User: What surface does this nanobody cover on its target, the ribosomal silencing factor RsfS from Bacillota?

Target: MEDKVQLIVKACEDKIGKDIKIIELEKGRAIADYFIIVTGNTPNQTQAIADEVEKVAMENEIEVFSKEGYRDGNWILVDLGDIILHVFTPEFREYYDLERLWSK

Starting nanobody: QVQLQESGGGLVQPGGSLRLSCAASGDTFGIGVDGWYRQSPGKQRELVATIYGGSFALHVYSVKGRFTISRENAKNAWYLQMNSLKPEDTGVYYCHAYSPGSGESWGQGTQVTVSS

Structure prediction before any mutation:
Amino acid sequence: MEDKVQLIVKACEDKIGKDIKIIELEKGRAIADYFIIVTGNTPNQTQAIADEVEKVAMENEIEVFSKEGYRDGNWILVDLGDIILHVFTPEFREYYDLERLWSK
Amino acid sequence: QVQLQESGGGLVQPGGSLRLSCAASGDTFGIGVDGWYRQSPGKQRELVATIYGGSFALHVYSVKGRFTISRENAKNAWYLQMNSLKPEDTGVYYCHAYSPGSGESWGQGTQVTVSS
């Protein structure tokens, strides 16, 4: 599991993703094992981050179950099974504040 | 500001189905993060399912494949379709909404009892 997390983090960094946060979800909130939250400065950059993550996932036999919000690019969610990637523009990340909602 | 009301709970036999509904009213600031939680006797309230931005549904492992969260964005309402119910699904089910503009809101709860 931590190896998968590091692969995804590396993919985000390779596309200049900012402020990467890893949240390990507690047992009572087990919709996944981890959230990874990253910022891309523009919708084009959030799309590029999501694209790189999908490419790296495919190269490493990590299934991508779904992707939402890609077209708009303000908040892209990529379901990697045990990992949920959230790719935000800065305004959307500040507005939704998922770190506060999901951290203990 | 935001008021949530659950409906659809009840008594059902194991293997049965129920559909819970949550209606939101008051000052909403758009679609945020909406969900369903439950509290079983003697346990803490726990997440069951959540839907992000009105479209991206996630379910906890214990209900994947049996429960489905969905949203009618135009009605500001969301649902939990519960199939193949088990006794361990017994509890009070609460709808939940989060938006930074409105903060967190909770319904008052609806009882679901799965028993022979």
């Amino acid at each position: 599991m931590e190896d998968k997390v590091q692969l995804i983090v590396k993919a985000c960094e390779d596309k200049i993703g900012k402020d990467i946060k890893i949240i390990e979800l507690e047992k009572g909130r087990a919709i996944a094992d981890y959230f990874i939250i990253v910022t891309g400065n523009t919708p084009n950059q959030t799309q590029a981050i999501a694209d790189e993550v999908e490419k790296v996932a495919m190269e490493n036999e990590i299934e991508v179950f779904s992707k939402e919000g890609y077209r708009d690019g303000n908040w892209i969610l990529v379901d990697l099974g045990d990992i949920i990637l959230h790719v935000f523009t800065p305004e959307f990340r500040e507005y939704y504040d998922l770190e506060r909602l999901w951290s203990k | 500001q935001v008021q949530l009301q659950e409906s659809g709970g009840g008594l059902v036999q194991p293997g049965g189905s129920l559909r819970l509904s949550c209606a939101a009213s008051g000052d909403t600031f758009g679609i945020g993060v909406d969900g369903w939680y439950r509290q079983s006797p003697g346990k803490q309230r726990e997440l069951v399912a959540t839907i992000y931005g009105g479209s991206f549904a996630l379910h906890v492992y214990s209900v994947k494949g049996r429960f489905t969260i969905s949203r009618e964005n135009a009605k500001n309402a969301w649902y939990l379709q519960m199939n193949s119910l088990k006794p361990e699904d017994t509890g009070v089910y609460y709808c939940h909404a989060y938006s930074p503009g409105s903060g967190e809101s909770w319904g008052q709860g609806t009882q679901v009892t799965v028993s022979s």

Reply: It covers a strand face of RsfS that includes E68, W75, L77 and I84, the loop around A30 and I31, and a helical stretch from Y95 to W102. Numbering runs sequentially along each chain, without an antibody scheme. All structures and outcomes here are computed, with no experimental confirmation. Each variant is compared with the reference, the best design so far.

User: What does T50S do in the binder's CDR2?

Reply: Predicted affinity is about the same. T50 rests against target W102, whereas serine, a methyl group smaller, makes no lasting contact. Binder Y52 picks up target I31, which may compensate. The starting design remains the reference.

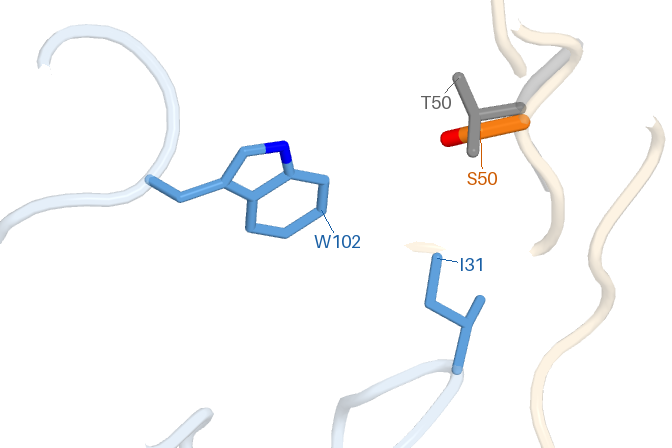
T50S near target I31 and W102, with the old side chain gray, the new one orange and target residues blue. These views use one predicted model apiece and draw its polar contacts as dashes; some don't hold up in repeat predictions, and the text doesn't count them.

User: And L58Q, also in CDR2?

Reply: The model sees little change in the likelihood of binding. Glutamine lies against target I31 and I84 as leucine does, although binder Y61 loses its backbone hydrogen bond and packing with target A30. The reference keeps leucine.

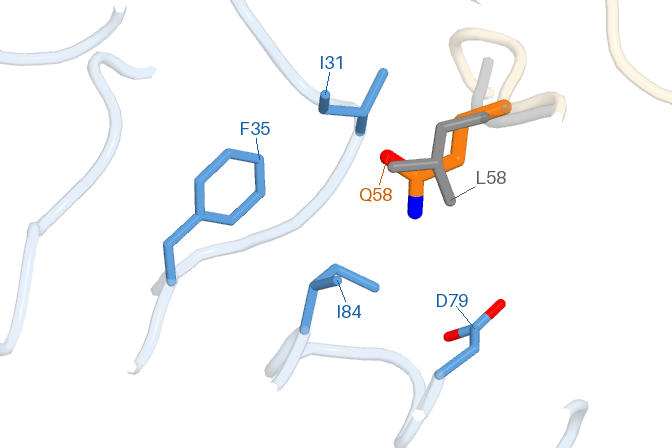
L58Q beside target I31, F35, D79 and I84.

User: What about G54R in the same loop?

Reply: Predicted affinity is higher, and this variant becomes the reference. Glycine has no stable contact, while the backbone of R54 hydrogen-bonds to target E68, and neighboring S55 bonds to E68 too. Binder I31 gains packing on target W75 and Y96, while contacts with target L98 and L101 drop away. Replacing a flexible glycine may settle the loop against E68.

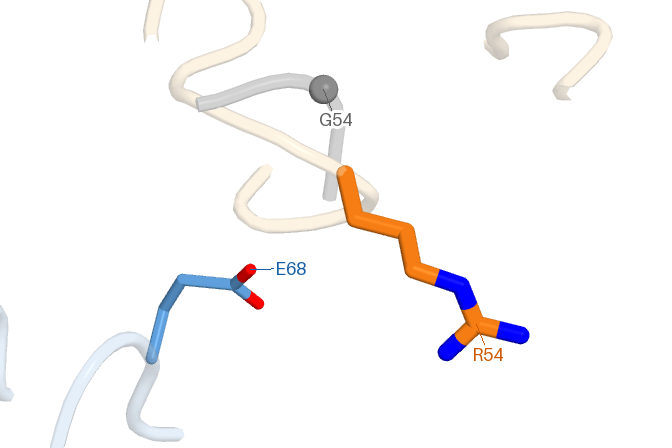
G54R near target E68, with the old binder laid onto the new pose.

User: How does L58S fare?

Reply: It is far less likely to bind, by the model, and is not kept. Leucine covers target I31 and I84, but with serine the complex cannot be placed reliably. Serine is probably too short to cover that hydrophobic pair.

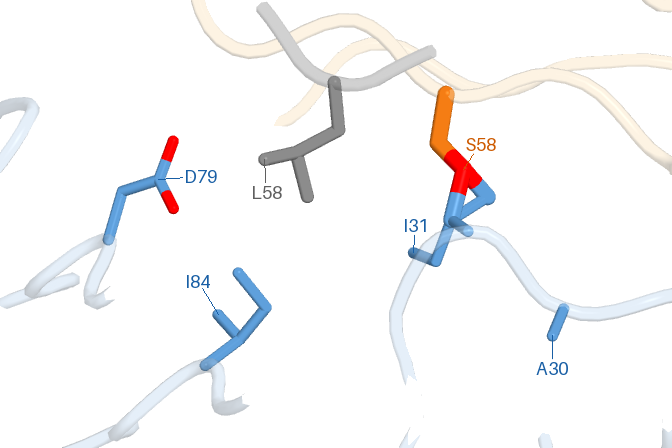
L58S with target A30, I31, D79 and I84.

User: What happens with P100R in CDR3?

Reply: Predicted affinity is much lower, so proline stays. Its ring sits against target Y95 and Y96, and the arginine variant has no trustworthy pose. Losing that packing or proline's rigidity could matter in this design.

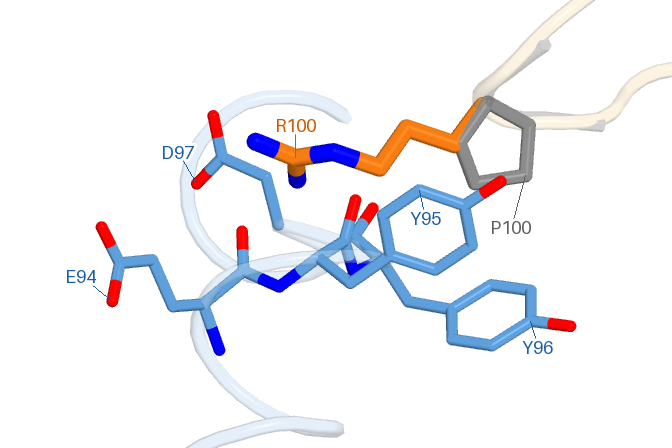
P100R near target E94, Y95, Y96 and D97, with the variant laid onto the earlier design's pose.

User: And V33W in CDR1?

Reply: The model rates it less likely to bind, and it is dropped. Valine only grazes target W75 in the reference. The tryptophan variant's placement is uncertain, so crowding by the large ring is only a guess.

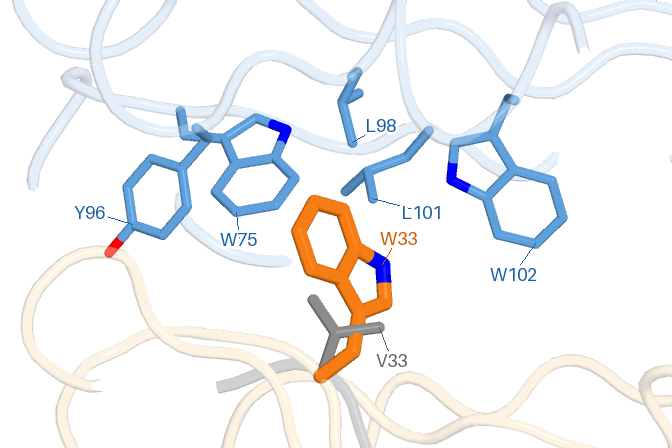
V33W among target W75, Y96, L98, L101 and W102.

User: What does Y52I do in CDR2?

Reply: It gives higher predicted affinity and becomes the reference. Tyrosine contacts target W75, L77 and H86; isoleucine keeps these and adds F35. Binder V33 regains target L101, and the S55 backbone bonds to target E68. A compact, branched side chain seems to fit this largely hydrophobic patch more closely.

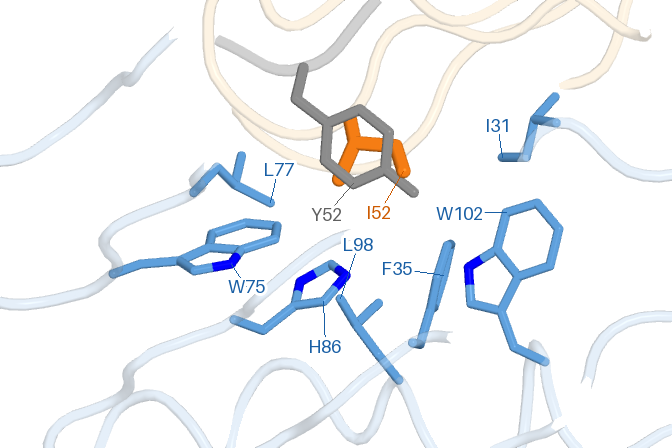
Y52I among target F35, W75, L77, H86 and nearby residues.

User: What about R54K, S55P and L58F together?

Reply: Predicted affinity is lower, and none is kept. F58 adds target L77 to leucine's contacts, but binder positions 54, 55 and 56 all lose their hydrogen bonds to target E68. Proline has neither an amide hydrogen nor a hydroxyl to donate, which makes it a suspect, though no substitution is isolated.

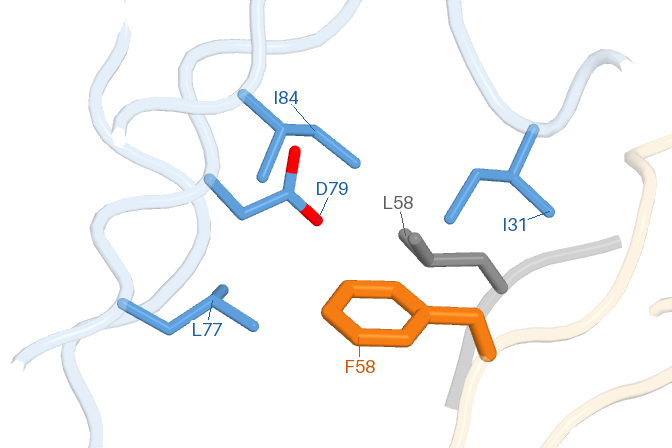
L58F beside target I31, L77, D79 and I84.

User: How does L58Q behave on the current reference?

Reply: This time the model finds binding far less likely, and leucine stays. Its packing on target I31 and I84 gives way to an unreliable pose. Glutamine is tolerated in the starting design, so the changes at binder positions 52 and 54 apparently alter what 58 accepts; the contacts do not show how.

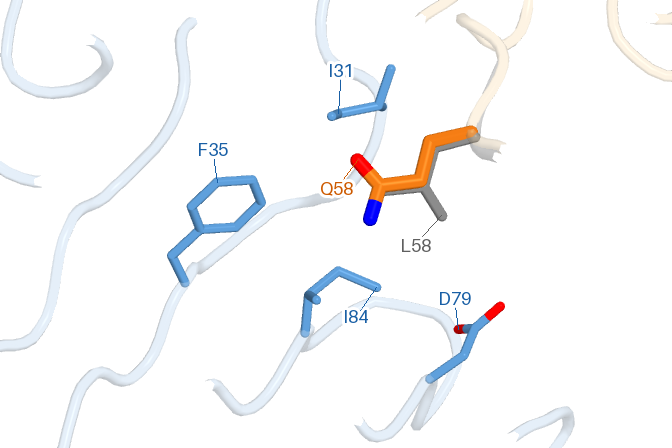
L58Q near target I31, F35, D79 and I84, with the variant laid onto the earlier design's pose.

User: And G32Y and V33I in CDR1, combined with R54L?

Reply: The combination has lower predicted affinity and is set aside. Where glycine merely brushes the target, Y32 lies against W75, Y96 and L98 and bonds to the Y96 backbone. Binder Y98 loses its own bond to that backbone, suggesting competition. I33 still touches target L101 and L54 keeps the backbone bond to target E68, but individual effects cannot be separated.

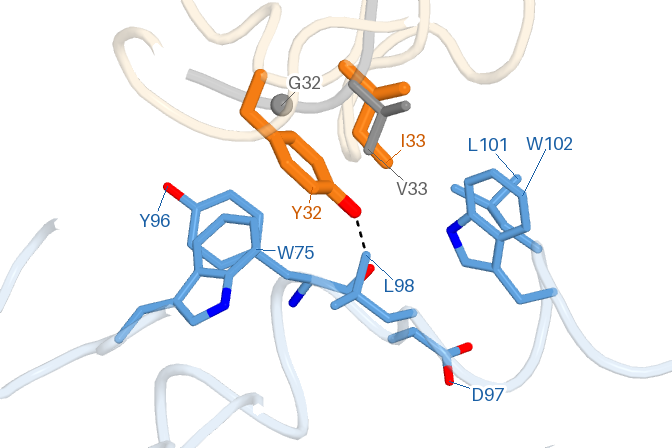
G32Y and V33I near target W75, Y96, L98 and L101.

User: What does R54H do alone?

Reply: Predicted affinity hardly moves, so arginine stays. Histidine makes the same backbone bond to target E68. Elsewhere, binder V33 gains target W75 and W102 while binder I52 loses target F35, among shifts that appear to balance.

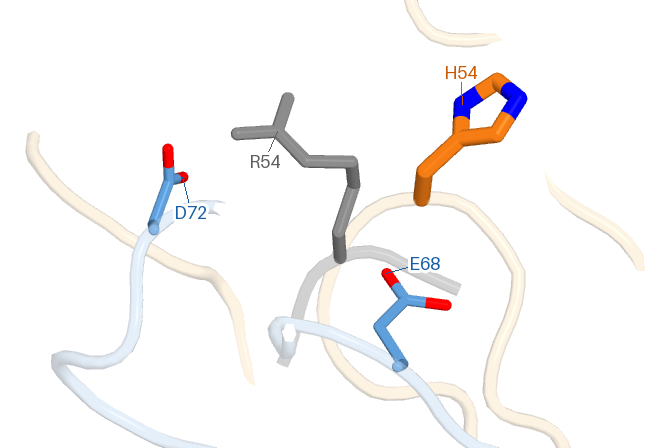
R54H near target E68 and D72.

User: And G53D next door?

Reply: The variant is much less likely to bind, by the model, and is discarded. Glycine lightly touches target E68 and W75. Aspartate presses on W75, while binder R54 and S55 lose their backbone bonds to E68 and I52 leaves target F35. Added bulk and a negative charge near E68 plausibly displace the loop.

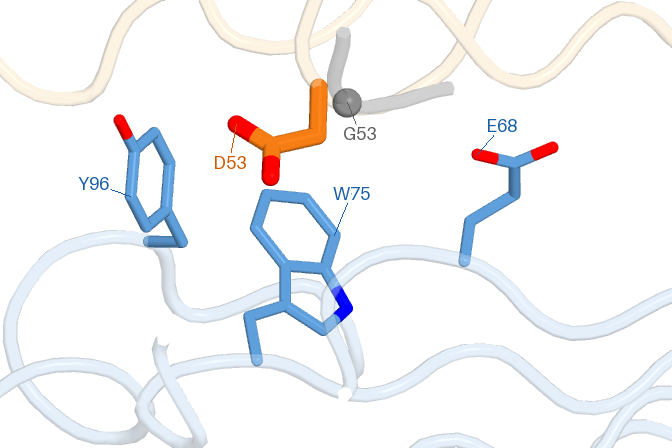
G53D beside target E68, W75 and Y96.

User: What about H59Y in CDR2 with Y98F and E104Y in CDR3?

Reply: Predicted affinity is far lower, and the reference stands. There, binder H59 skims target I31, binder Y98 bonds to the target Y96 backbone, and both Y98 and E104 touch target L101. The variant has no dependable pose. Phenylalanine lacks tyrosine's hydrogen-bonding hydroxyl, but any of these substitutions could be responsible.

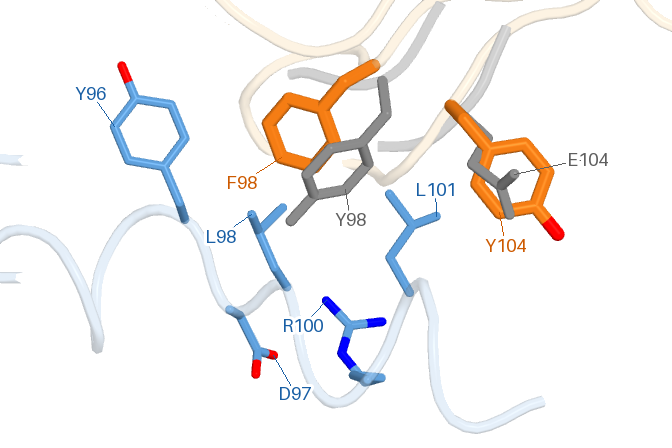
Y98F and E104Y near target Y96, D97, L98 and L101, with the variant laid onto the earlier design's pose.

User: How does R54M compare?

Reply: It is about as likely to bind, by the model, and arginine is retained. Methionine preserves the backbone bond to target E68. Together with histidine, this suggests that arginine's charge is not what matters here.

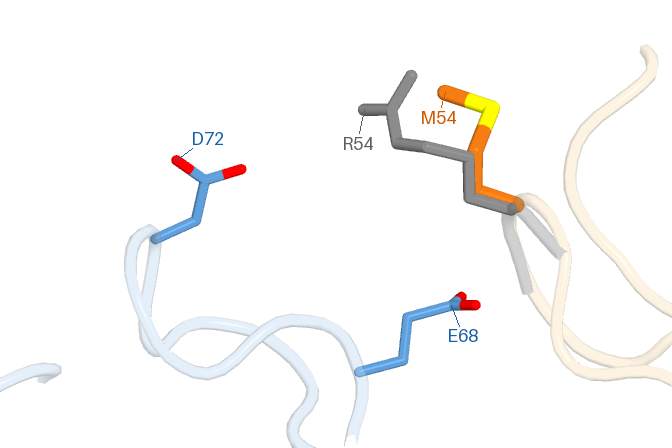
R54M near target E68 and D72.

User: What does F56L do in CDR2?

Reply: Predicted affinity is higher, making this the new reference. Phenylalanine spreads over target S66, E68, L77, V78, D79 and I84. Leucine packs only on L77 and D79 and keeps the backbone bond to E68, while binder Y98 gains target L98. The smaller side chain may let the binder seat better despite covering less.

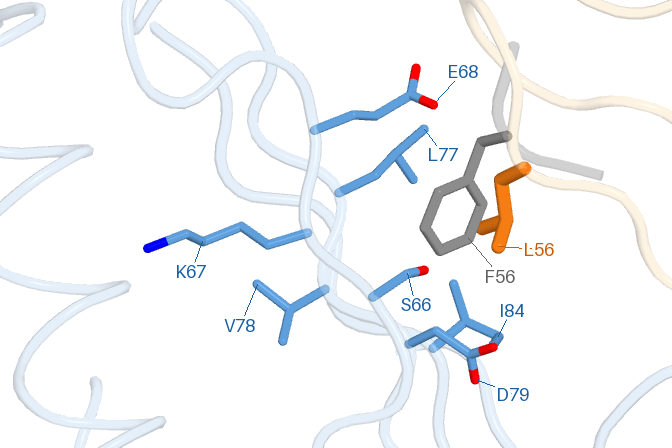
F56L over target S66, E68, L77, D79 and I84.

User: And V33Y in CDR1?

Reply: By the model, binding is less likely, so valine stays. Tyrosine extends valine's contact with target L101 to W75, L98 and W102. However, binder Y98 loses target L98, E104 loses target L101, and T50 loses target I31. As tryptophan also fares worse, a large ring here may displace its neighbors.

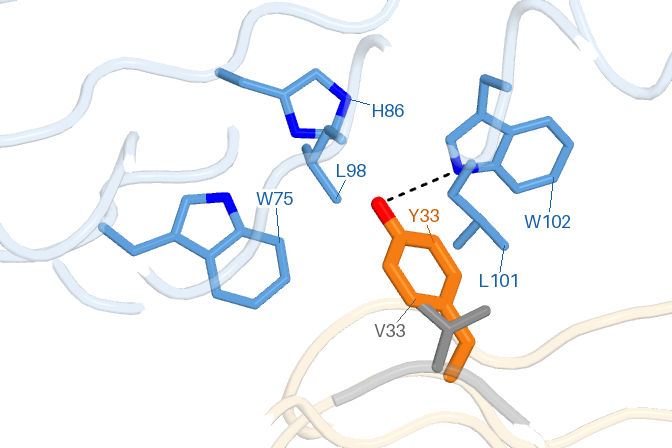
V33Y among target W75, H86, L98, L101 and W102.

User: What about L56N?

Reply: Predicted affinity is much lower, and leucine is kept. Asparagine retains the backbone bond to target E68 and the contact with L77, and trades D79 packing for a hydrogen bond to S66. That bond probably cannot repay placing a polar amide against hydrophobic L77.

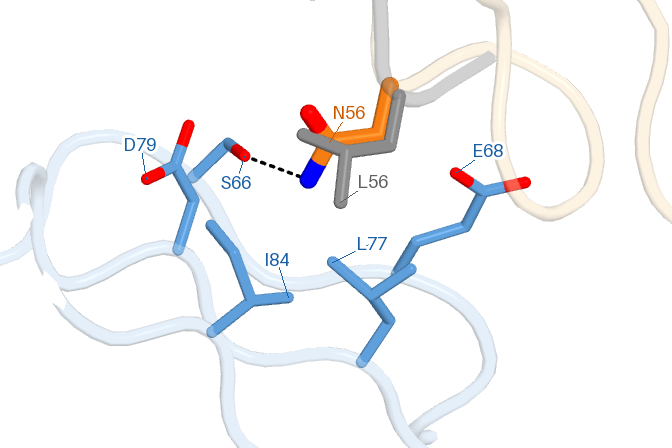
L56N near target S66, E68, L77, D79 and I84.

User: And G101S in CDR3?

Reply: Predicted affinity is essentially unchanged. Neither glycine nor serine makes a persistent contact with the target, and the reference stays as it is.

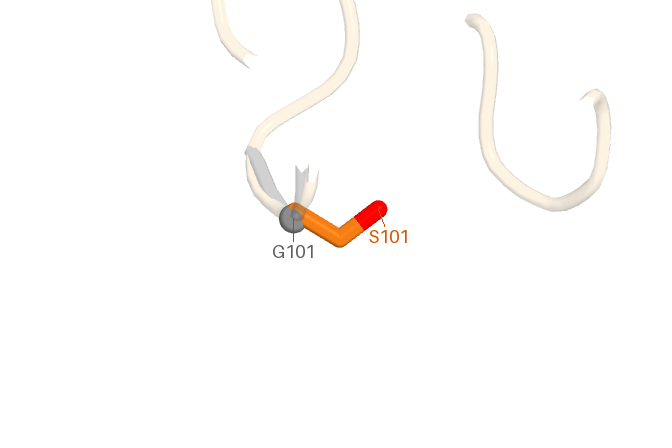
G101S, with no target residue close enough to be drawn.

User: What happens with T28I in CDR1, H59V and P100R together?

Reply: This variant is more likely to bind, by the model, and becomes the reference. Binder position 28 stays off the target, and V59, like histidine, only brushes target A30 and I31. Binder R100 exchanges proline's packing on target Y95 and Y96 for a salt bridge and a backbone-directed hydrogen bond with E94, plus contact with D97. Binder Y98 moves its bond from the target Y96 backbone to that of D97, and L56 reaches target I84.

Arginine suits these acidic residues, but P100R alone fares far worse on an earlier reference. Its effect seems to depend on the other substitutions, and none can take the credit alone.

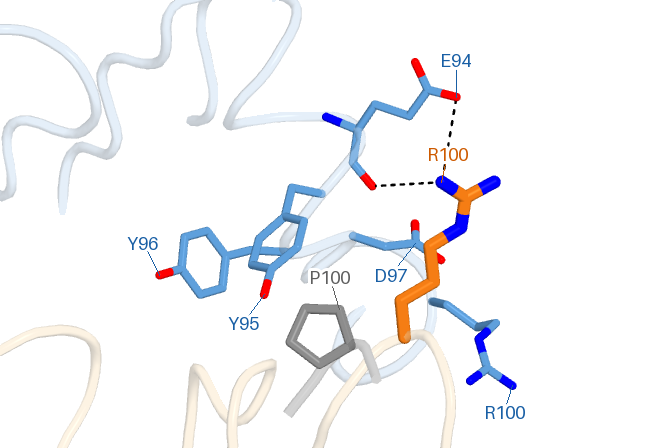
P100R beside target E94, Y95, Y96, D97 and R100.

User: Which design is best overall?

Reply: The one carrying T28I, Y52I, G54R, F56L, H59V and P100R. Its predicted affinity is far higher than the starting design's, and its interface is modelled with confidence.

Final nanobody: QVQLQESGGGLVQPGGSLRLSCAASGDIFGIGVDGWYRQSPGKQRELVATIIGRSLALVVYSVKGRFTISRENAKNAWYLQMNSLKPEDTGVYYCHAYSRGSGESWGQGTQVTVSS

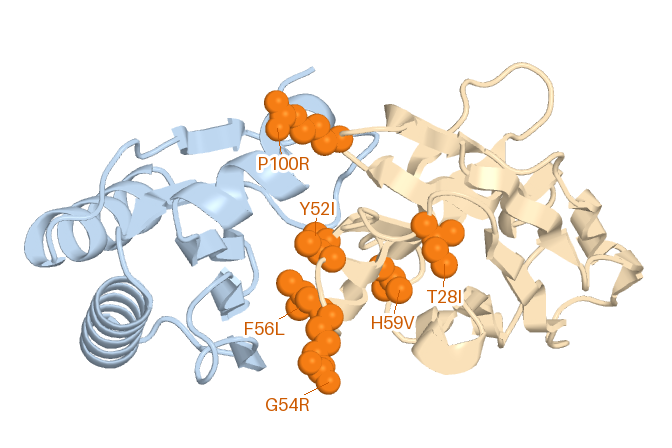
The whole final complex, with the target pale blue, the binder pale orange and side chains that differ from the start as orange spheres.

User: What does this target want from a binder?

Reply: The predictions favor aliphatic side chains in CDR2: isoleucine at 52 against target F35, W75 and L77, leucine at 56 on target L77, and leucine at 58 over target I31 and I84. They also favor hydrogen bonds from binder positions 54 to 56 to target E68, with glycine at 53 and serine at 55. Arginine, histidine and methionine serve similarly at 54.

Along the target's helical stretch, the best design places valine at binder position 33 against L101 and tyrosine at 98 against L98, L101 and the D97 backbone. Arginine at binder position 100 pairs with target E94, but is favored only alongside the other final substitutions. Binder framework residues L47, V60 and Y61 cover the target's A30 and I31.

The predictions argue against large aromatics at binder position 33, aspartate at 53, and polar replacements at 56 or 58, even though glutamine at 58 is tolerated in the starting design. They also warn against adding contacts that cost neighboring residues their own.